A site that is rich in positive charge but also exposes aromatic rings and small polar groups poses a mixed chemical problem: a binder must pair charges, bury nonpolar surface and satisfy hydrogen bonds with a single arrangement of side chains. Bacterial amidophosphoribosyltransferase, an enzyme of purine biosynthesis, presents such a site to a helical minibinder of 76 residues.

Target sequence: MIGSVFQLFYPKVCFACGKPLSKNFEHICLQCRHSLPRTEAYDRKENPIQKMFWGRLPLERATSFLQFQKSGKVQRLIHHFKYKGVKEIGYTLGQMAAFELKEKGFFEGIDSIVPIPIHKLKLKKRGYNQSYFIAEGISDAIQIKIDLELITKEIHTESQTKKSRFKRWQNVDSSFKLNMERIPEYRGKHILLVDDVLTTGSTLEACGSQLLQIPGVKLSLLTMAVAEG

Starting binder: MFKKAIKLAKELKYESGELAEILFDIERYLSYIQNENGEVTEEDLEEAFEYFKDDLKEVGDFSEEEAKEIIKELIQ

All structures and effects described here come from computation, not from experiment.

The binder's second helix runs from the target's Thr200 loop to its Gln75 and His79, while the third offers acidic side chains to the target's Lys84, Lys122 and Lys125. Each variant is compared with the baseline, meaning the best design so far.

## Variant 1: Arg28His/Glu58Asn

Arg28His/Glu58Asn is predicted to be neutral. His28 keeps the arginine's contact with target Phe68, adds packing against Gln75, Ile78 and His79, and hydrogen-bonds to the Gln75 backbone. On the third helix, Asn58 only grazes target His119, against which the glutamate rests. A gain may offset a loss, but the two effects cannot be separated. The starting design remains the baseline.

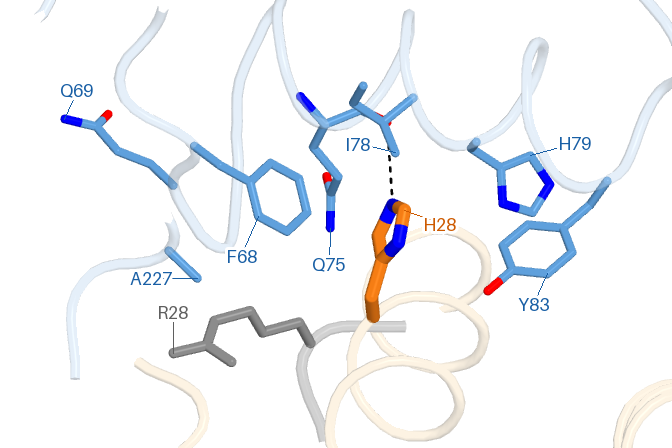
Arg28His near target Phe68, Gln75, Ile78 and His79, with the old side chain in gray, the new one in orange and target residues in blue. Only one of the repeated predictions is pictured each time, with dashes for its possible hydrogen bonds; the text counts only contacts that most of the models share.

## Variant 2: Gly17Thr/Glu66Tyr

Gly17Thr/Glu66Tyr is strongly disfavored by the calculation and is discarded. In the baseline, Gly17 lies at the edge of target Thr200 and Ser202, and Glu66 on the fourth helix forms a salt bridge with target Arg165. The variant yields no reliable model of the complex. A branched threonine could crowd the target loop, and tyrosine cannot preserve the charge pair, so either mutation may be responsible.

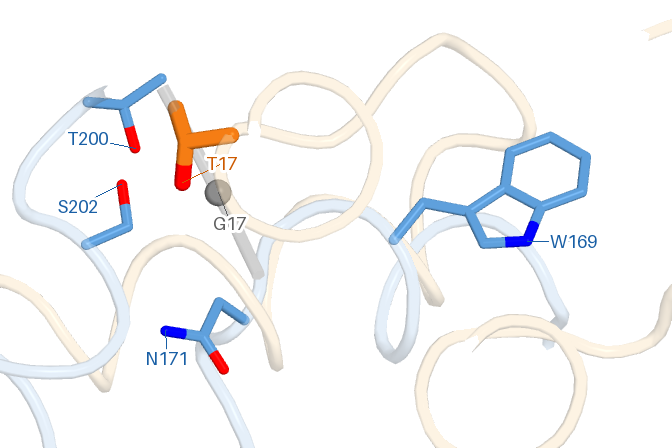
Gly17Thr superimposed on the baseline pose, near target Trp169, Asn171, Thr200 and Ser202.

## Variant 3: Phe24Thr

Phe24Thr is predicted to impair binding severely. Phe24, on the second helix, lays its ring against target Thr200, whereas the threonine variant cannot be placed with confidence. The smaller, more polar side chain probably fails to cover that surface. Phe24 stays.

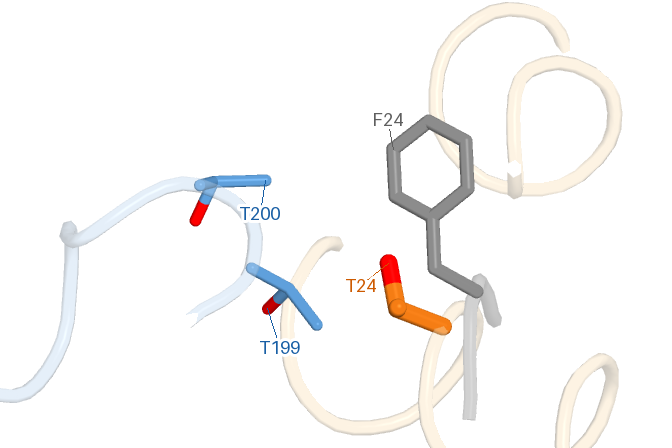
Phe24Thr beside target Thr199 and Thr200.

## Variant 4: Tyr51Trp

Tyr51Trp outperforms the baseline in silico. Tyr51, on the third helix, packs against target Tyr83 and hydrogen-bonds to the backbone of target Lys82. Tryptophan gives up that bond but contacts both Tyr83 and Arg126 of the target, suggesting that a broad ring is worth more here than a hydroxyl. Elsewhere, binder Met1 meets target Phe68, and binder Ser31 and Asn35 gain hydrogen bonds to target Gln75. Trp51 is carried forward.

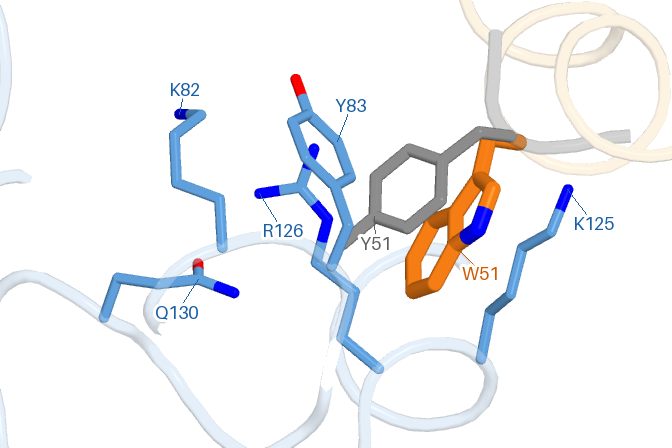
Tyr51Trp among target Lys82, Tyr83, Lys125 and Arg126.

## Variant 5: Glu18Phe

Glu18Phe is predicted to be beneficial. Near the start of the second helix, it exchanges a salt bridge with target Lys153 for packing against target Val172, Asp173, Ser202, Thr203 and Ala206. Charge pairs must compete with water, so covering this patch with a ring plausibly pays better. The backbone hydrogen bond of binder Gly17 also moves from target Ser202 to Thr200, while binder Leu19 and Asp61 lose their respective packing and backbone contacts with target Trp169 and Arg165. Phe18 joins the baseline.

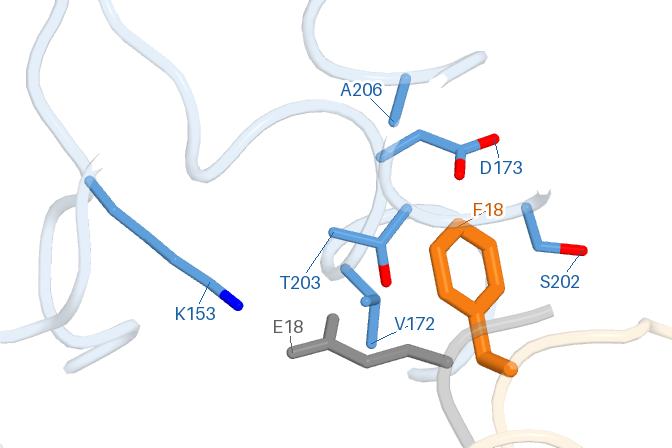
Glu18Phe with target Lys153, Val172, Asp173, Ser202, Thr203 and Ala206.

## Variant 6: Asn35Asp

Asn35Asp is predicted to be highly deleterious and is not kept. Asn35, late in the second helix, hydrogen-bonds to target Gln75 and the backbone of target Lys70. No dependable bound arrangement emerges with aspartate. Unlike an amide, a carboxylate cannot donate hydrogen bonds, which may matter in the local geometry of this particular baseline.

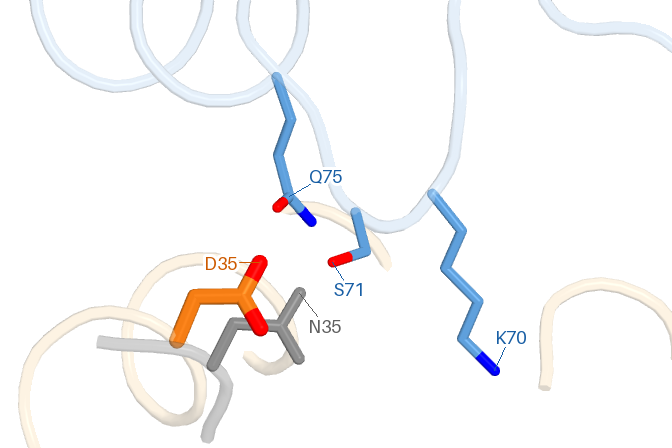
Asn35Asp superimposed on the baseline pose, beside target Lys70, Ser71 and Gln75.

## Variant 7: Arg28Met/Asn35Asp

Arg28Met/Asn35Asp is neutral in the calculation. Met28 retains packing against target Phe68 and adds a hydrogen bond from its backbone to target Gln75. Asp35 bonds to target Ser71 in place of the asparagine's former partners. Only Arg28Met distinguishes this variant from the previous one, so the cost of Asp35 depends on its context, perhaps on whether it can reach the serine hydroxyl. The baseline is unchanged.

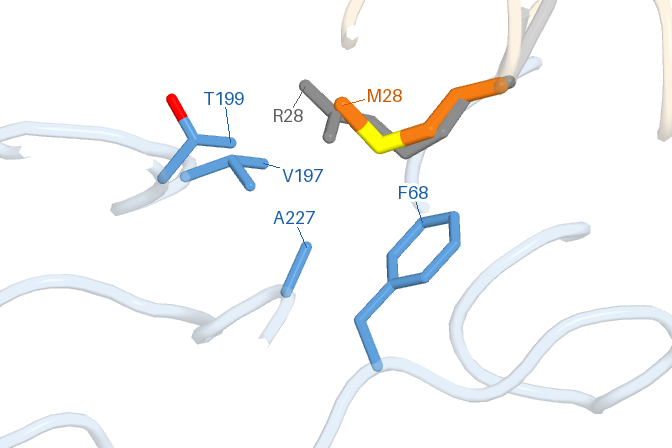
Arg28Met near target Phe68, Val197, Thr199 and Ala227.

## Variant 8: Ser31Asp

Ser31Asp performs about as well as the baseline in silico. From the second helix, aspartate keeps the serine's hydrogen bond to target Gln75 and adds a salt bridge with target Lys70. Binder Asn35, however, loses its own bond to Gln75. That loss, or the cost of stripping water from the charges, may cancel the gain. Ser31 is retained.

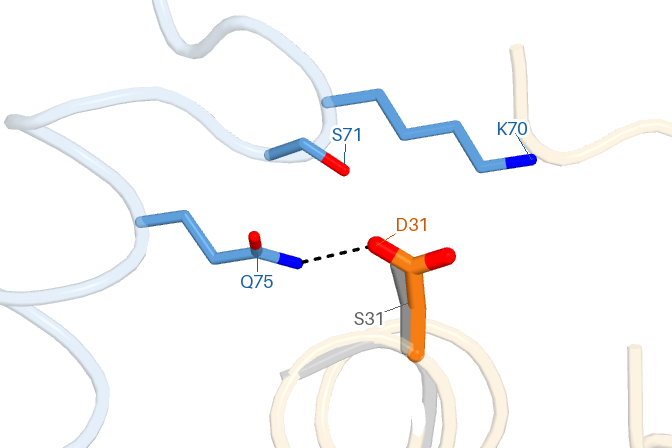
Ser31Asp beside target Lys70, Ser71 and Gln75.

## Variant 9: Glu21Gln

Glu21Gln underperforms in silico by a wide margin. Glu21, on the second helix, hydrogen-bonds to the side chains of target Thr200 and Thr203 and to the target backbone at Gly201, Ser202 and Thr203. Such a cluster of hydroxyls and backbone amides suits an anion. Glutamine is nearly the same size yet gives no trustworthy complex, implying that the carboxylate itself matters. The mutation is rejected.

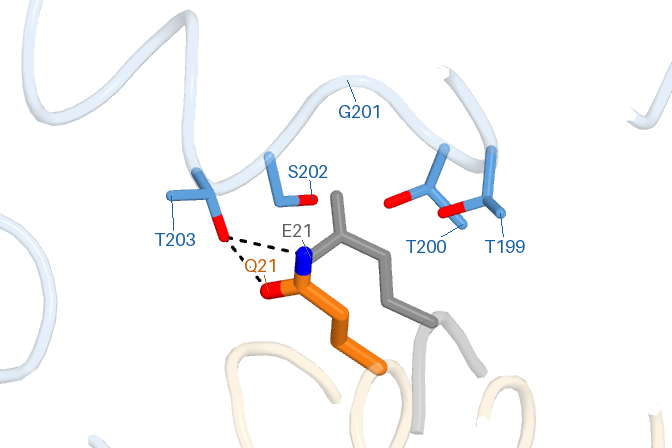
Glu21Gln beside target residues Thr199 through Thr203.

## Variant 10: Ser31Asp/Phe52His

Ser31Asp/Phe52His is predicted to leave binding essentially unchanged. Asp31 again bonds to target Gln75 and touches Lys70, this time without a salt bridge. On the third helix, His52 preserves the phenylalanine's packing against target Tyr83 and adds a hydrogen bond to it. Either ring appears adequate, and neither mutation is adopted.

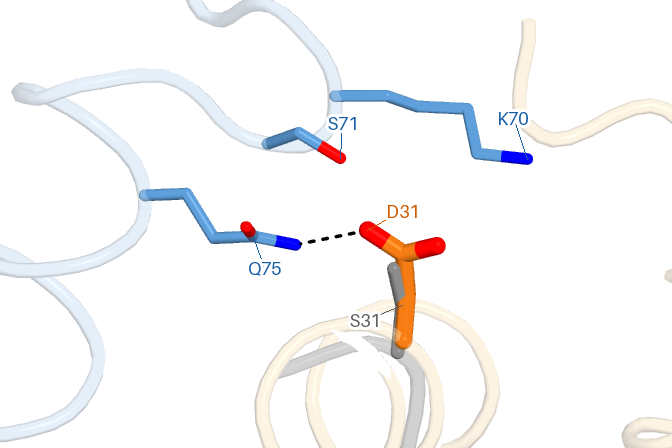
Ser31Asp in the double variant, with target Lys70, Ser71 and Gln75.

## Variant 11: Ala20Leu/Arg28Met

Ala20Leu/Arg28Met is predicted to improve binding. On the second helix, Ala20 scarcely reaches target Thr200, whereas the longer leucine packs against it. Met28 again contacts target Phe68 and bonds through its backbone to Gln75. Binder Phe2 shifts from target Phe68 and Lys70 to Ala227, Glu228 and Gly229, and binder Glu21 loses its bond to target Gly201. Fuller nonpolar packing is a reasonable explanation, although this comparison credits neither mutation alone. Both enter the baseline.

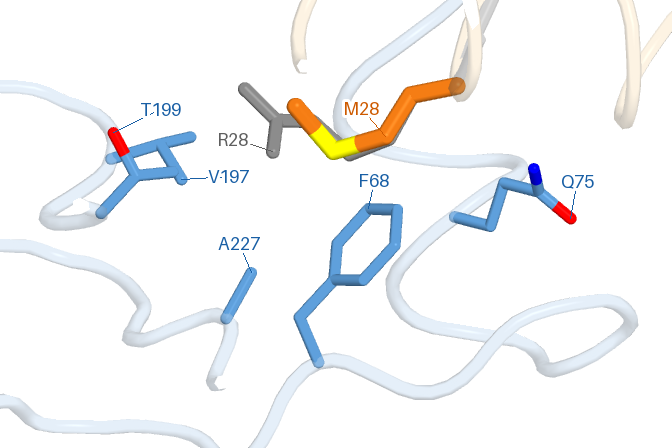
Arg28Met with target Phe68, Gln75, Val197, Thr199 and Ala227.

## Variant 12: Asp55Ser

Asp55Ser is neither favored nor disfavored by the calculation. Asp55, on the third helix, forms a salt bridge with target Lys122, which serine only brushes. This charge pair apparently contributes little, perhaps because water solvates the separated groups about as well. The baseline keeps Asp55.

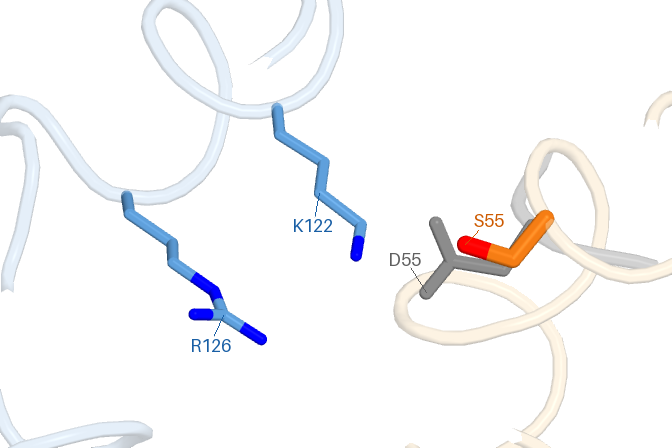
Asp55Ser near target Lys122 and Arg126.

## Variant 13: Leu12Arg/Ser16Asn

Leu12Arg/Ser16Asn has a neutral predicted effect. Position 12, on the first helix, makes marginal contact with target Trp169 with either side chain. In the following loop, Ser16 has no consistent partner, but Asn16 bonds to the target backbone at Arg168, Trp169 and Asn171. Binder Asp61 also gains a salt bridge with target Arg165, while binder Gln76 loses a bond to target Lys70. The contacts do not explain why no benefit follows, and the pair is set aside.

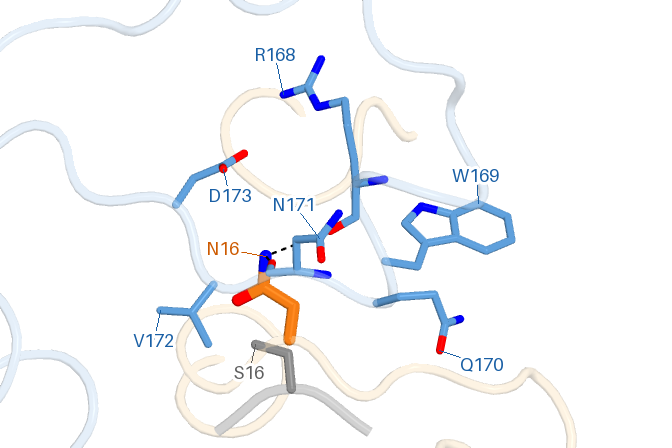
Ser16Asn alongside target residues Arg168 through Asp173.

## Variant 14: Asn35Asp

Asn35Asp, now made on the baseline containing Leu20 and Met28, is predicted to be neutral. Here Asn35 already packs against and bonds to target Ser71, and aspartate does the same. A hydroxyl can donate to either amide or carboxylate, which may explain why the exchange is tolerated here but costly in variant 6. Asn35 remains.

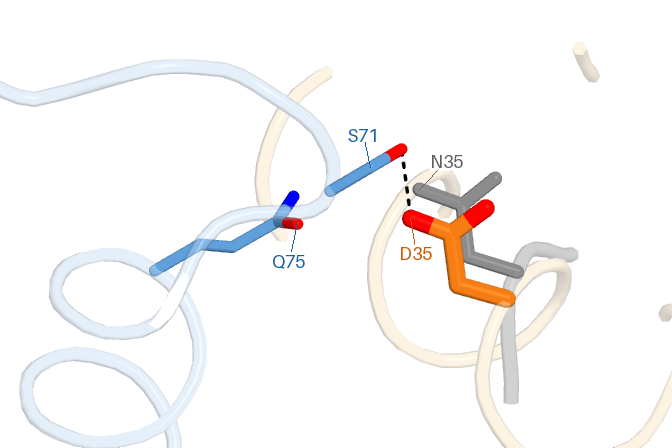
Asn35Asp beside target Ser71 and Gln75.

## Variant 15: Asp61Gly

Asp61Gly roughly matches the baseline in silico. In this binder loop, aspartate only skims target Thr161 and Arg165, and glycine is similarly peripheral to Arg165 and Trp169. The backbone of binder Val59 gains a bond to target Trp169. There seems to be little side-chain interaction to lose, and the mutation is not carried forward.

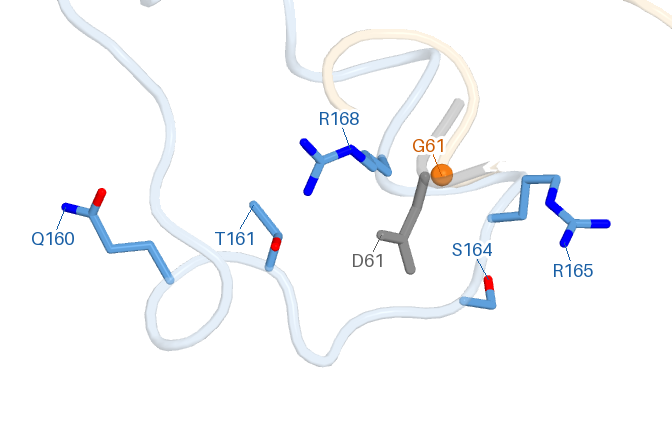
Asp61Gly near target Thr161, Arg165 and Arg168.

## Variant 16: Tyr14His/Asp54Glu

Tyr14His/Asp54Glu makes no appreciable difference to predicted binding. Loop residue Tyr14 has only a glancing contact with target Val172, whereas histidine rests against target Trp169. On the third helix, Glu54 loses the aspartate's salt bridge with target Lys125 despite keeping its charge. The effects may cancel, or both may be small. Neither mutation is kept.

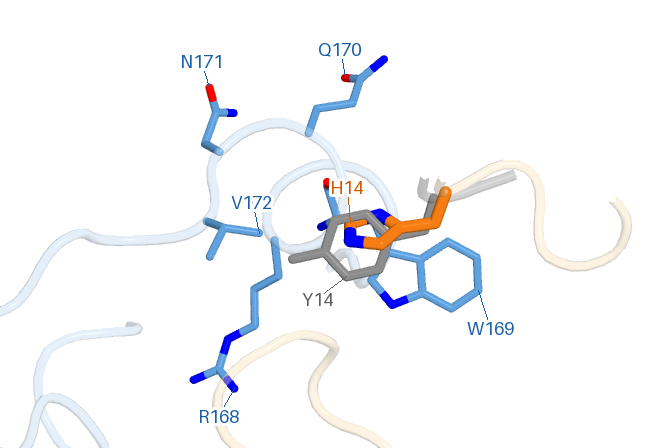
Tyr14His near target Arg168, Trp169 and Val172.

## The resulting design

The best design is variant 11, which carries Glu18Phe/Ala20Leu/Arg28Met/Tyr51Trp. It far outperforms the starting binder in silico, and its interface is predicted with confidence.

Final sequence: MFKKAIKLAKELKYESGFLLEILFDIEMYLSYIQNENGEVTEEDLEEAFEWFKDDLKEVGDFSEEEAKEIIKELIQ

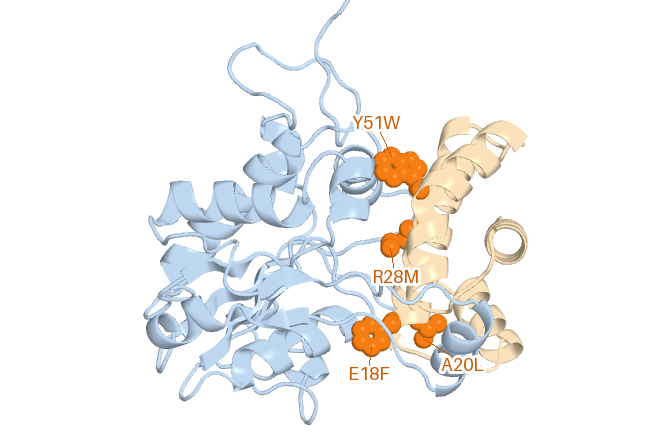
The final complex, with the target in pale blue, the binder in pale orange and the side chains that differ from the start as orange spheres.

## What the target asks of a binder

The predictions favor a carboxylate at binder position 21, directed into the target's Thr200 to Thr203 segment and flanked by substantial nonpolar side chains. Phe18 covers the patch around target Ala206, and Phe24 lies against target Thr199 and Thr200. Leu20 and Met28, favored as a pair, pack against target Thr200 and Phe68, respectively. On the third helix, the calculation prefers a large aromatic ring at position 51, against target Tyr83 and Arg126.

The predictions argue against neutralizing Glu21, shrinking Phe24 to threonine or combining Gly17Thr with Glu66Tyr. Asparagine is the safer residue at binder position 35, since aspartate is tolerated only in the variants that also carry Met28. Although the site is rich in positive charge, variants that add or remove a lysine salt bridge at binder positions 31, 54 or 55 change little. The calculation instead favors one well-coordinated charge with close hydrophobic packing around it.